Client: The target is a DeoR family transcriptional regulator from Enterobacteriaceae.

Its sequence is: MAKPSTSLLKRRLDIAEIVRKNGEIKVDDLAEMLAVSGVTIRNDLNYLEQQGYLKRSFGVAIYTAQAGAPV

The starting nanobody is: QVQLVESGGGLVQAGGSLRLSCAASGYTDSIDWVGWFRQAPGKEREGVAAMIISYGIPLYADSVKGRFTISRDKGKNTVYLQMDSLKPEDTATYYCAARLVDGDDADDLQWGQGTQVTVSS

Co-folded model of the target and the binder:
């Protein structure tokens, strides 16, 4: 099977895993790790923050999600 | 080892609805997230919706937000994709995929066989 292309959703899932495993991480380090622009990483982090998965503060993404009941 | 089986695809007119199912078996407690991806002819596979299982938090592609809803039945190890207000542009083969918590590579996913969704005008 051909490897699926990078997509917005897949990238956001990867970010979620990285932030969870690190607890907190600099936004610039995330952009470098994923080889994306600062605009791209900030848009992804805004989406995840709106969902309650993390919080952005002073150039850092901080894991804040709590386990929820399955839907 | 996890196995994924999709079902629920079919032919539907624009504006219609379908519900896809992804049944998981095997070591399902090892699943980090389950998601839906799609691939139309001549296009690259793209993510549609996913659920991070431990958090119950759904994520959606912008193109389907507000029209598609991902949900889970933990008792049956099944993830659903409710697709409403379908458009011809949604025509694709839909694949279920799972990321395992013990995976060493972020791109190392477990994939289902796919189910065809065709939306006619």
């Amino acid at each position: 099977m051909a490897k699926p292309s990078t997509s917005l959703l897949k990238r956001r899932l990867d970010i979620a895993e990285i932030v969870r495993k690190n607890g907190e991480i600099k936004v610039d380090d995330l952009a470098e790790m994923l080889a994306v622009s600062g605009v791209t990483i900030r848009n992804d982090l805004n989406y995840l923050e709106q969902q309650g998965y993390l919080k952005r503060s002073f150039g850092v993404a901080i894991y804040t999600a709590q386990a929820g009941a399955p839907v | 080892q996890v196995q994924l089986v999709e079902s629920g695809g079919g032919l539907v007119q624009a504006g219609g609805s379908l519900r896809l199912s992804c049944a998981a078996s095997g070591y399902t407690d090892s699943i980090d997230w389950v998601g839906w991806f799609r691939q139309a002819p001549g296009k690259e596979r793209e993510g549609v919706a996913a659920m991070i299982i431990s958090y119950g938090i759904p994520l959606y592609a912008d193109s389907v937000k507000g029209r598609f809803t991902i949900s889970r039945d933990k008792g049956k190890n099944t993830v659903y994709l409710q697709m409403d207000s379908l458009k011809p542009e949604d025509t694709a083969t839909y694949y279920c995929a799972a990321r395992l918590v013990d995976g060493d590579d972020a791109d190392d996913l477990q994939w289902g066989q796919g189910t065809q969704v065709t939306v006619s005008s």

Consultant: Every structure and every effect on binding discussed here is a computed prediction, not a measurement.

Client: Numbering straight along each chain, what does A to G at position 106 do in the binder's CDR3?

Consultant: The backbone of A106 hydrogen-bonds to target K10. The variant ranks about level with the starting design, which remains the incumbent. Its binding arrangement is uncertain, so I cannot say whether that bond survives.

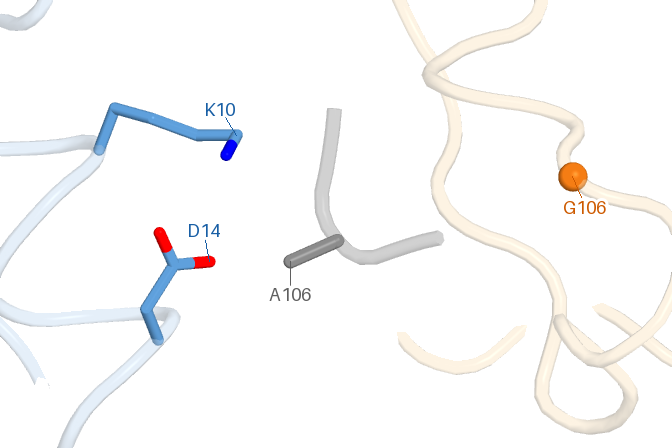
A to G at position 106 near target K10 and D14, with the old side chain gray, the new one orange and target residues blue. Throughout, dashed lines are the polar contacts of just the one model drawn; a bond that most other predictions lack is treated as absent in the text.

Client: What about A to Y at position 50, Y to N at 55 and G to F at 56, all in CDR2?

Consultant: A50 rests against target L9 and L13, Y55 against target Y53, Y63 and A65, and G56 grazes target A69. The combination ranks worse. No reliable arrangement emerges, and the mutations' effects cannot be separated.

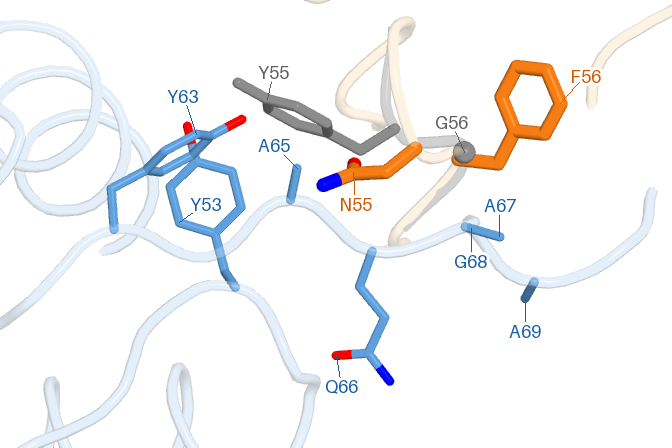
Y to N at position 55 and G to F at 56, near target Y53, Y63, A65 and A69.

Client: And P to G at position 58 with L to A at 59?

Consultant: In CDR2, P58 brushes target Y47 and Q51, while L59 nestles among target L9, R12, L13 and Y47. The calculation disfavors this pair. The new contacts are uncertain, but shortening the leucine plausibly removes useful hydrophobic surface.

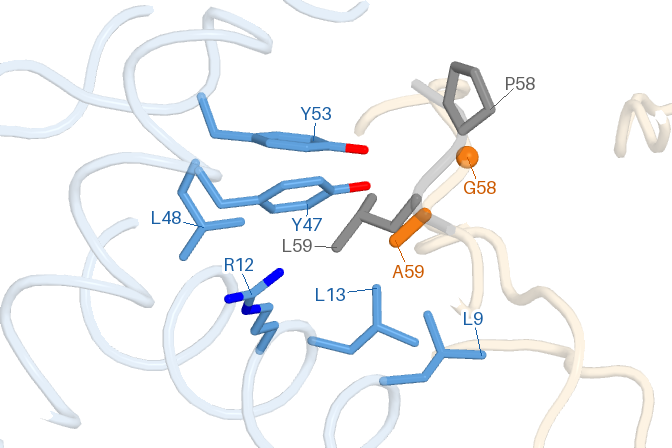
P to G at position 58 and L to A at 59, near target L9, R12, L13 and Y47.

Client: How about Y to V at position 55, A to G at 106 and L to P at 109?

Consultant: Y55 lies against target Y53, Y63 and A65, and CDR3 residues A106 and L109 both contact target K10. This variant ranks far better and becomes the incumbent. V55 meets target Y53, A65 and Q66, G106 has no lasting contact, and P109 only skims target K10. The backbone of binder P58 gains a hydrogen bond to target Q51. The loops may settle more comfortably, though no single mutation can take the credit.

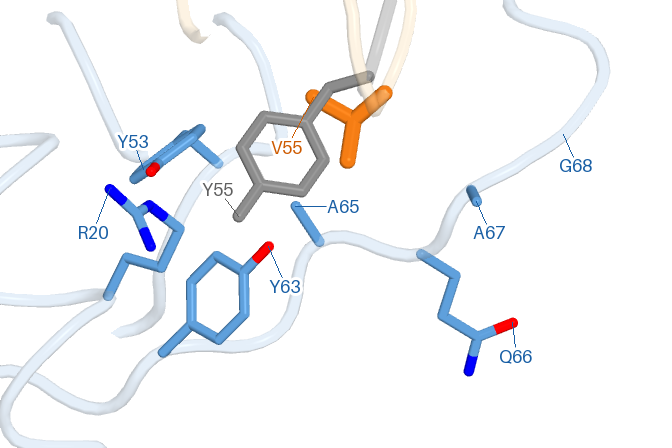
Y to V at position 55, near target Y53, Y63, A65 and Q66.

Client: What happens with V to R at position 55?

Consultant: The valine touches target Y53, A65 and Q66. Arginine scores below it. It keeps contact with target Y53 and hydrogen-bonds to target Y63 and the G52 backbone, but binder P58 loses its bond to target Q51. Accommodating the long side chain may disturb the rest of the loop.

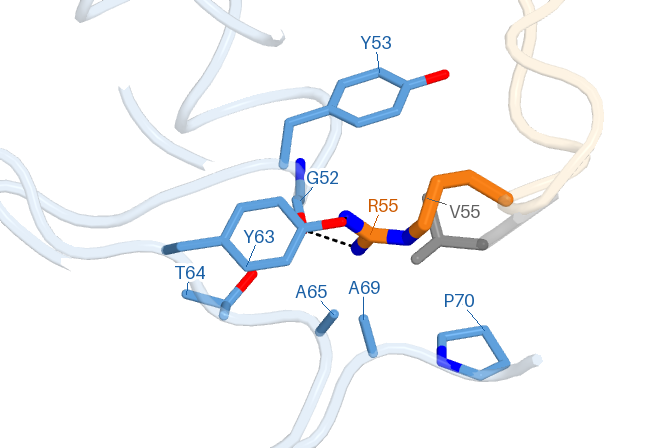
V to R at position 55, near target G52, Y53 and Y63.

Client: And W to F at position 33, in CDR1?

Consultant: In the incumbent, W33 leans on target K10 and L13. Phenylalanine is predicted to impair binding severely, with no dependable placement of the binder. Its smaller ring probably cannot cover the same stretch of helix.

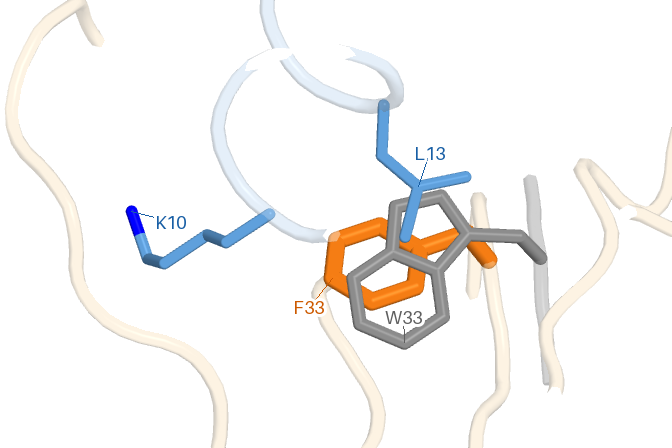
W to F at position 33, beside target K10 and L13.

Client: What about W to L at position 33?

Consultant: This replaces the same ring against target K10 and L13. It ranks far worse, and its contacts are unresolved. Hydrophobicity alone seems insufficient here, suggesting that tryptophan's broad, flat shape matters.

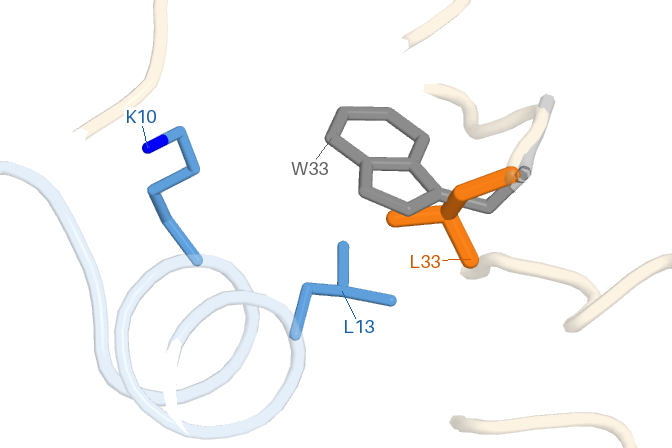
W to L at position 33, beside target K10 and L13.

Client: How does D to Y at position 107 fare?

Consultant: D107, in CDR3, starts out in a salt bridge with target K10 but has no stable partner in the incumbent. The calculation favors tyrosine, and it is carried forward. Y107 lies across target D14, E17 and I18, and its backbone hydrogen-bonds to target K10. A neutral ring probably suits this acidic, partly hydrophobic patch better than another negative charge.

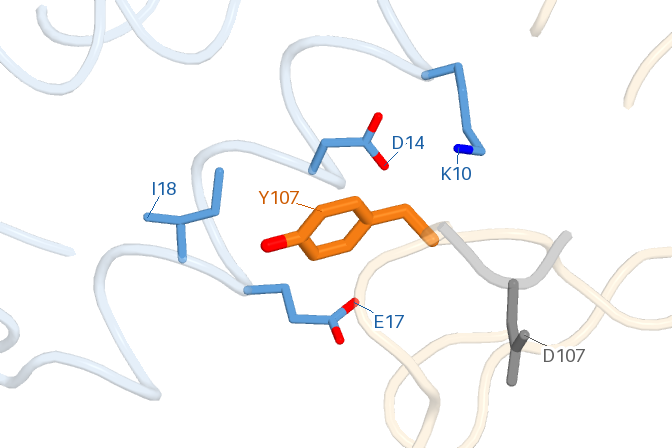
D to Y at position 107, near target K10, D14, E17 and I18.

Client: What of W to S at position 33 with P to L at 109?

Consultant: W33 covers target K10 and L13, and P109 now also rests on that lysine. The variant scores far below the incumbent. L109 still reaches target K10, but S33 keeps only target L13. The binder shifts, breaking the salt bridge from its D32 to target R20. Losing the large ring is a likely cause, given the other mutations at 33.

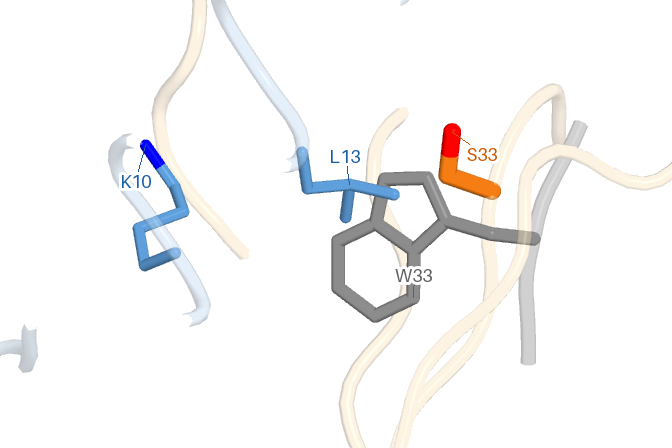
W to S at position 33, beside target K10 and L13.

Client: And A to I at position 50 with L to N at 59?

Consultant: A50 touches target L13, while L59 sits against target L9, L13 and Y47. Together the mutations are predicted to be very damaging. Without a trustworthy structure, I can only suggest crowding at 50 or a polar amide poorly suited to those hydrophobic neighbors.

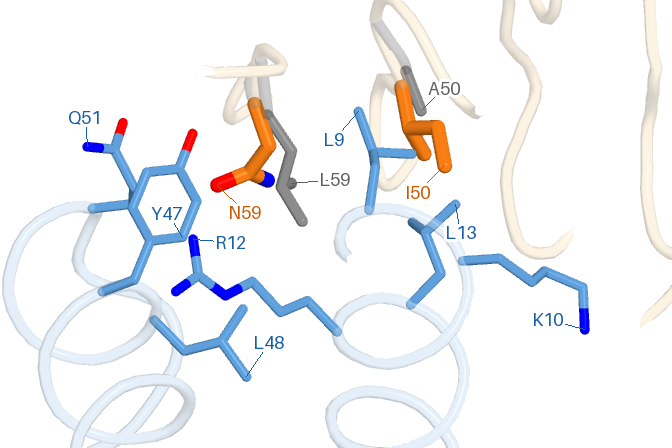
A to I at position 50 and L to N at 59, near target L9, L13 and Y47.

Client: What does G to P at position 103 do?

Consultant: This CDR3 glycine hydrogen-bonds through its backbone to target K21. Proline ranks far worse. It only grazes that lysine, and the backbone bonds from binder V101 to target R20 and binder Y107 to target K10 disappear too. Proline's restricted geometry likely reshapes the loop.

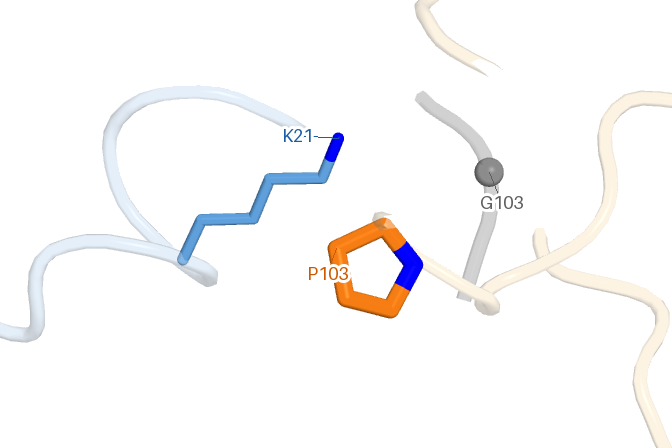
G to P at position 103, beside target K21.

Client: How about I to P at position 52, D to G at 104 and Y to R at 107?

Consultant: I52 contacts target Y53, D104 brushes target E17, and Y107 spans target D14, E17 and I18. The calculation strongly disfavors this set. P52 touches target L13 and Y53, G104 has no regular partner, and R107 retains only the backbone bond to target K10. Salt bridges from binder D32 to target R20 and binder R99 to target E17 vanish. Losing these and the ring may all contribute.

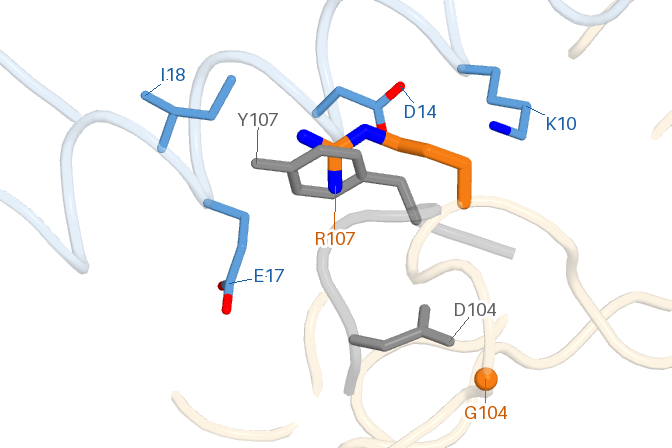
Y to R at position 107 and D to G at 104, near target K10, D14, E17 and I18.

Client: Suppose we take W to V at position 33, R to Y at 99 and V to W at 101?

Consultant: W33 lies on target K10 and L13, R99 pairs with target E17, and the V101 backbone bonds to target R20. This variant ranks far worse and has no clear binding arrangement. Removing the tryptophan could be enough to explain that, so it says little about the other positions.

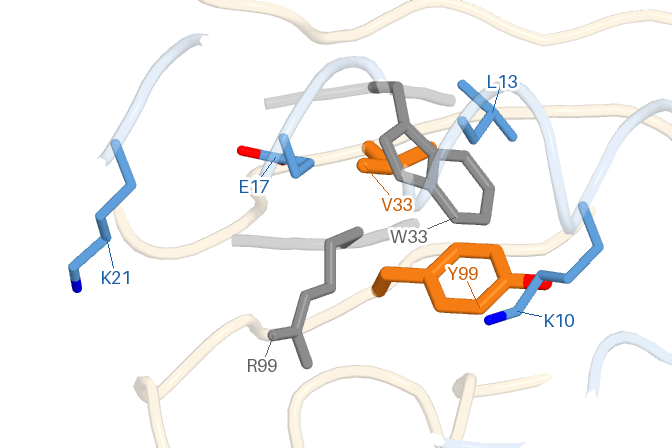
W to V at position 33 and R to Y at 99, near target K10, L13, E17 and K21.

Client: And I to Y at position 57 with Y to I at 107?

Consultant: I57, in CDR2, rests on target Y53, and Y107 covers target D14, E17 and I18. The swap is predicted to impair binding greatly. Its geometry is uncertain, but extra bulk at 57 or the missing ring at 107 could be responsible.

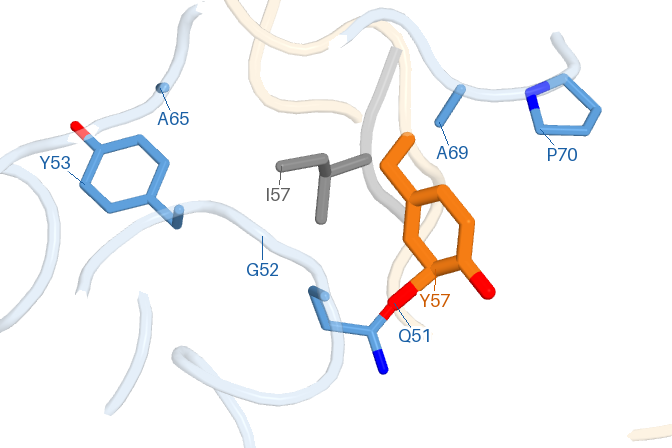
I to Y at position 57, near target Q51, G52 and Y53.

Client: What about G to E at position 103 with D to Y at 105?

Consultant: G103 has its backbone bond to target K21, while D105 makes no persistent contact. The pair scores below the incumbent. E103 merely skims target E17 and K21. Y105 reaches target D14, I18 and L34 and forms a backbone bond to target K10, but binder V101 and Y107 lose their backbone bonds. The added tyrosine may compete with Y107, or the loop may need its glycine.

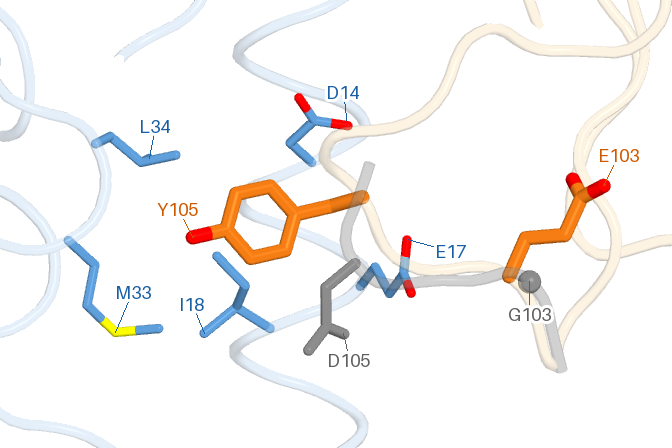
G to E at position 103 and D to Y at 105, near target D14, E17, I18 and L34.

Client: How does A to Y at position 50 fare alone?

Consultant: The alanine's methyl group sits against target L13. Tyrosine is predicted to be highly damaging, and no credible placement results. Every variant that enlarges this residue ranks worse, which suggests there is little room.

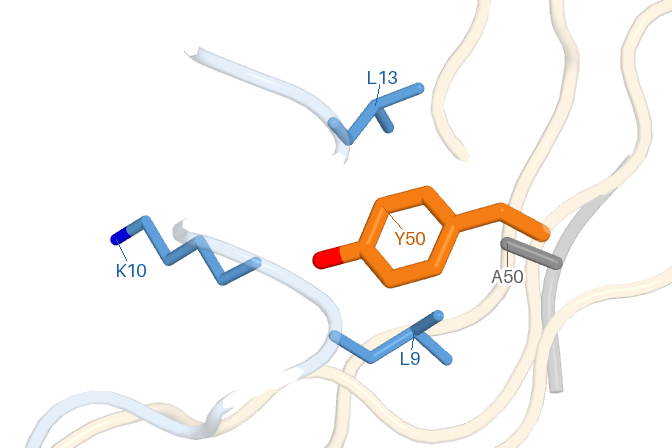
A to Y at position 50, near target L9, K10 and L13.

Client: And P to T at position 58 with D to N at 108?

Consultant: P58 lightly touches target Y47 and Q51, and D108 in CDR3 has no consistent partner. This variant ranks better and becomes the incumbent. T58 and N108 engage the target no more than their predecessors, and binder G103 loses its bond to target K21. The contacts do not explain the gain.

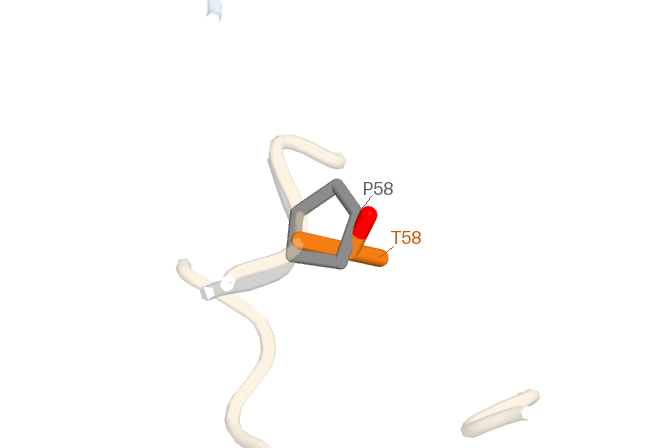
P to T at position 58, with no target residue near enough to be drawn.

Client: What happens with V to Y at position 55, Y to D at 107 and P to L at 109?

Consultant: These restore starting residues where V55 meets target Y53 and A65, Y107 covers target D14, E17 and I18, and P109 touches target K10. The variant scores far below the incumbent. Y55 contacts target A65 and Q66, and L109 keeps target K10, but D107 finds no lasting partner. Returning a negative charge to the acidic patch probably contributes.

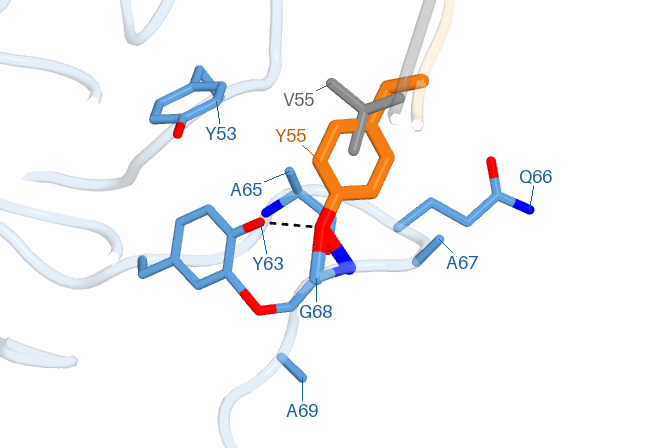
V to Y at position 55, near target Y53, Y63, A65 and Q66.

Client: And Y to K at position 107?

Consultant: The tyrosine lies over target D14, E17 and I18, with its backbone bonded to target K10. Lysine ranks worse. It only brushes target K10 and E17, and binder D32 and V101 lose their links to target R20. Opposite charge apparently cannot replace the ring's broad contact.

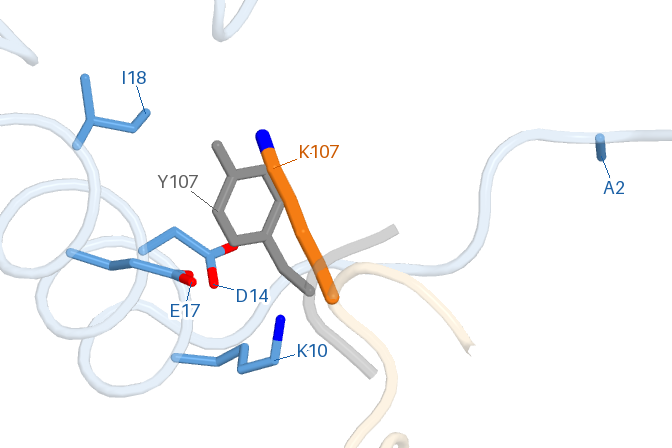
Y to K at position 107, near target K10, D14, E17 and I18.

Client: Which design is best overall?

Consultant: It combines Y to V at position 55, P to T at 58, A to G at 106, D to Y at 107, D to N at 108 and L to P at 109. It ranks far better than the start, and its interface is predicted with confidence.

Its sequence is: QVQLVESGGGLVQAGGSLRLSCAASGYTDSIDWVGWFRQAPGKEREGVAAMIISVGITLYADSVKGRFTISRDKGKNTVYLQMDSLKPEDTATYYCAARLVDGDDGYNPQWGQGTQVTVSS

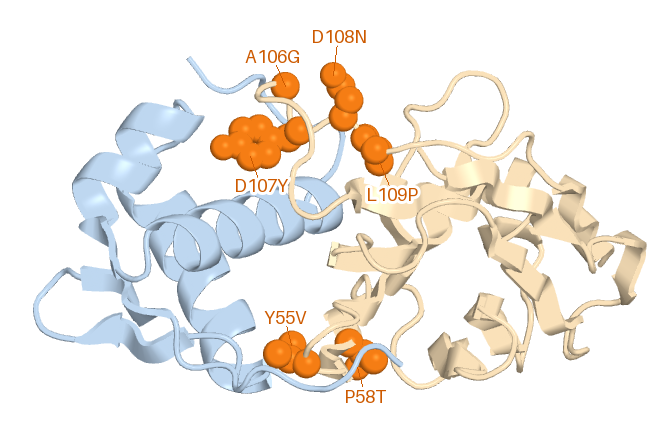
The whole final complex, with the target pale blue, the binder pale orange and side chains that differ from the start as orange spheres.

Client: So what does this target want from a binder?

Consultant: The predictions favor broad aromatic side chains along the target helix: tryptophan at binder position 33 over target K10 and L13, and tyrosine at 107 over target D14, E17 and I18. They also favor a small alanine at 50 and a flexible glycine at 103. Single mutations support each of these.

In CDR2, the favored design sets aliphatic I52, V55 and I57 around target Y53, and L59 against target L9, L13 and Y47. Binder D32 and R99 add salt bridges to target R20 and E17 respectively. That evidence is less direct, resting mostly on modelled contacts and combined mutations, and the individual worth of binder T58, G106, N108 and P109 remains unclear.

The calculation argues against shrinking 33, enlarging 50, shortening 59 or making it polar, putting arginine at 55 or proline at 103, and placing either charge at 107. New contacts deserve caution when they displace existing ones.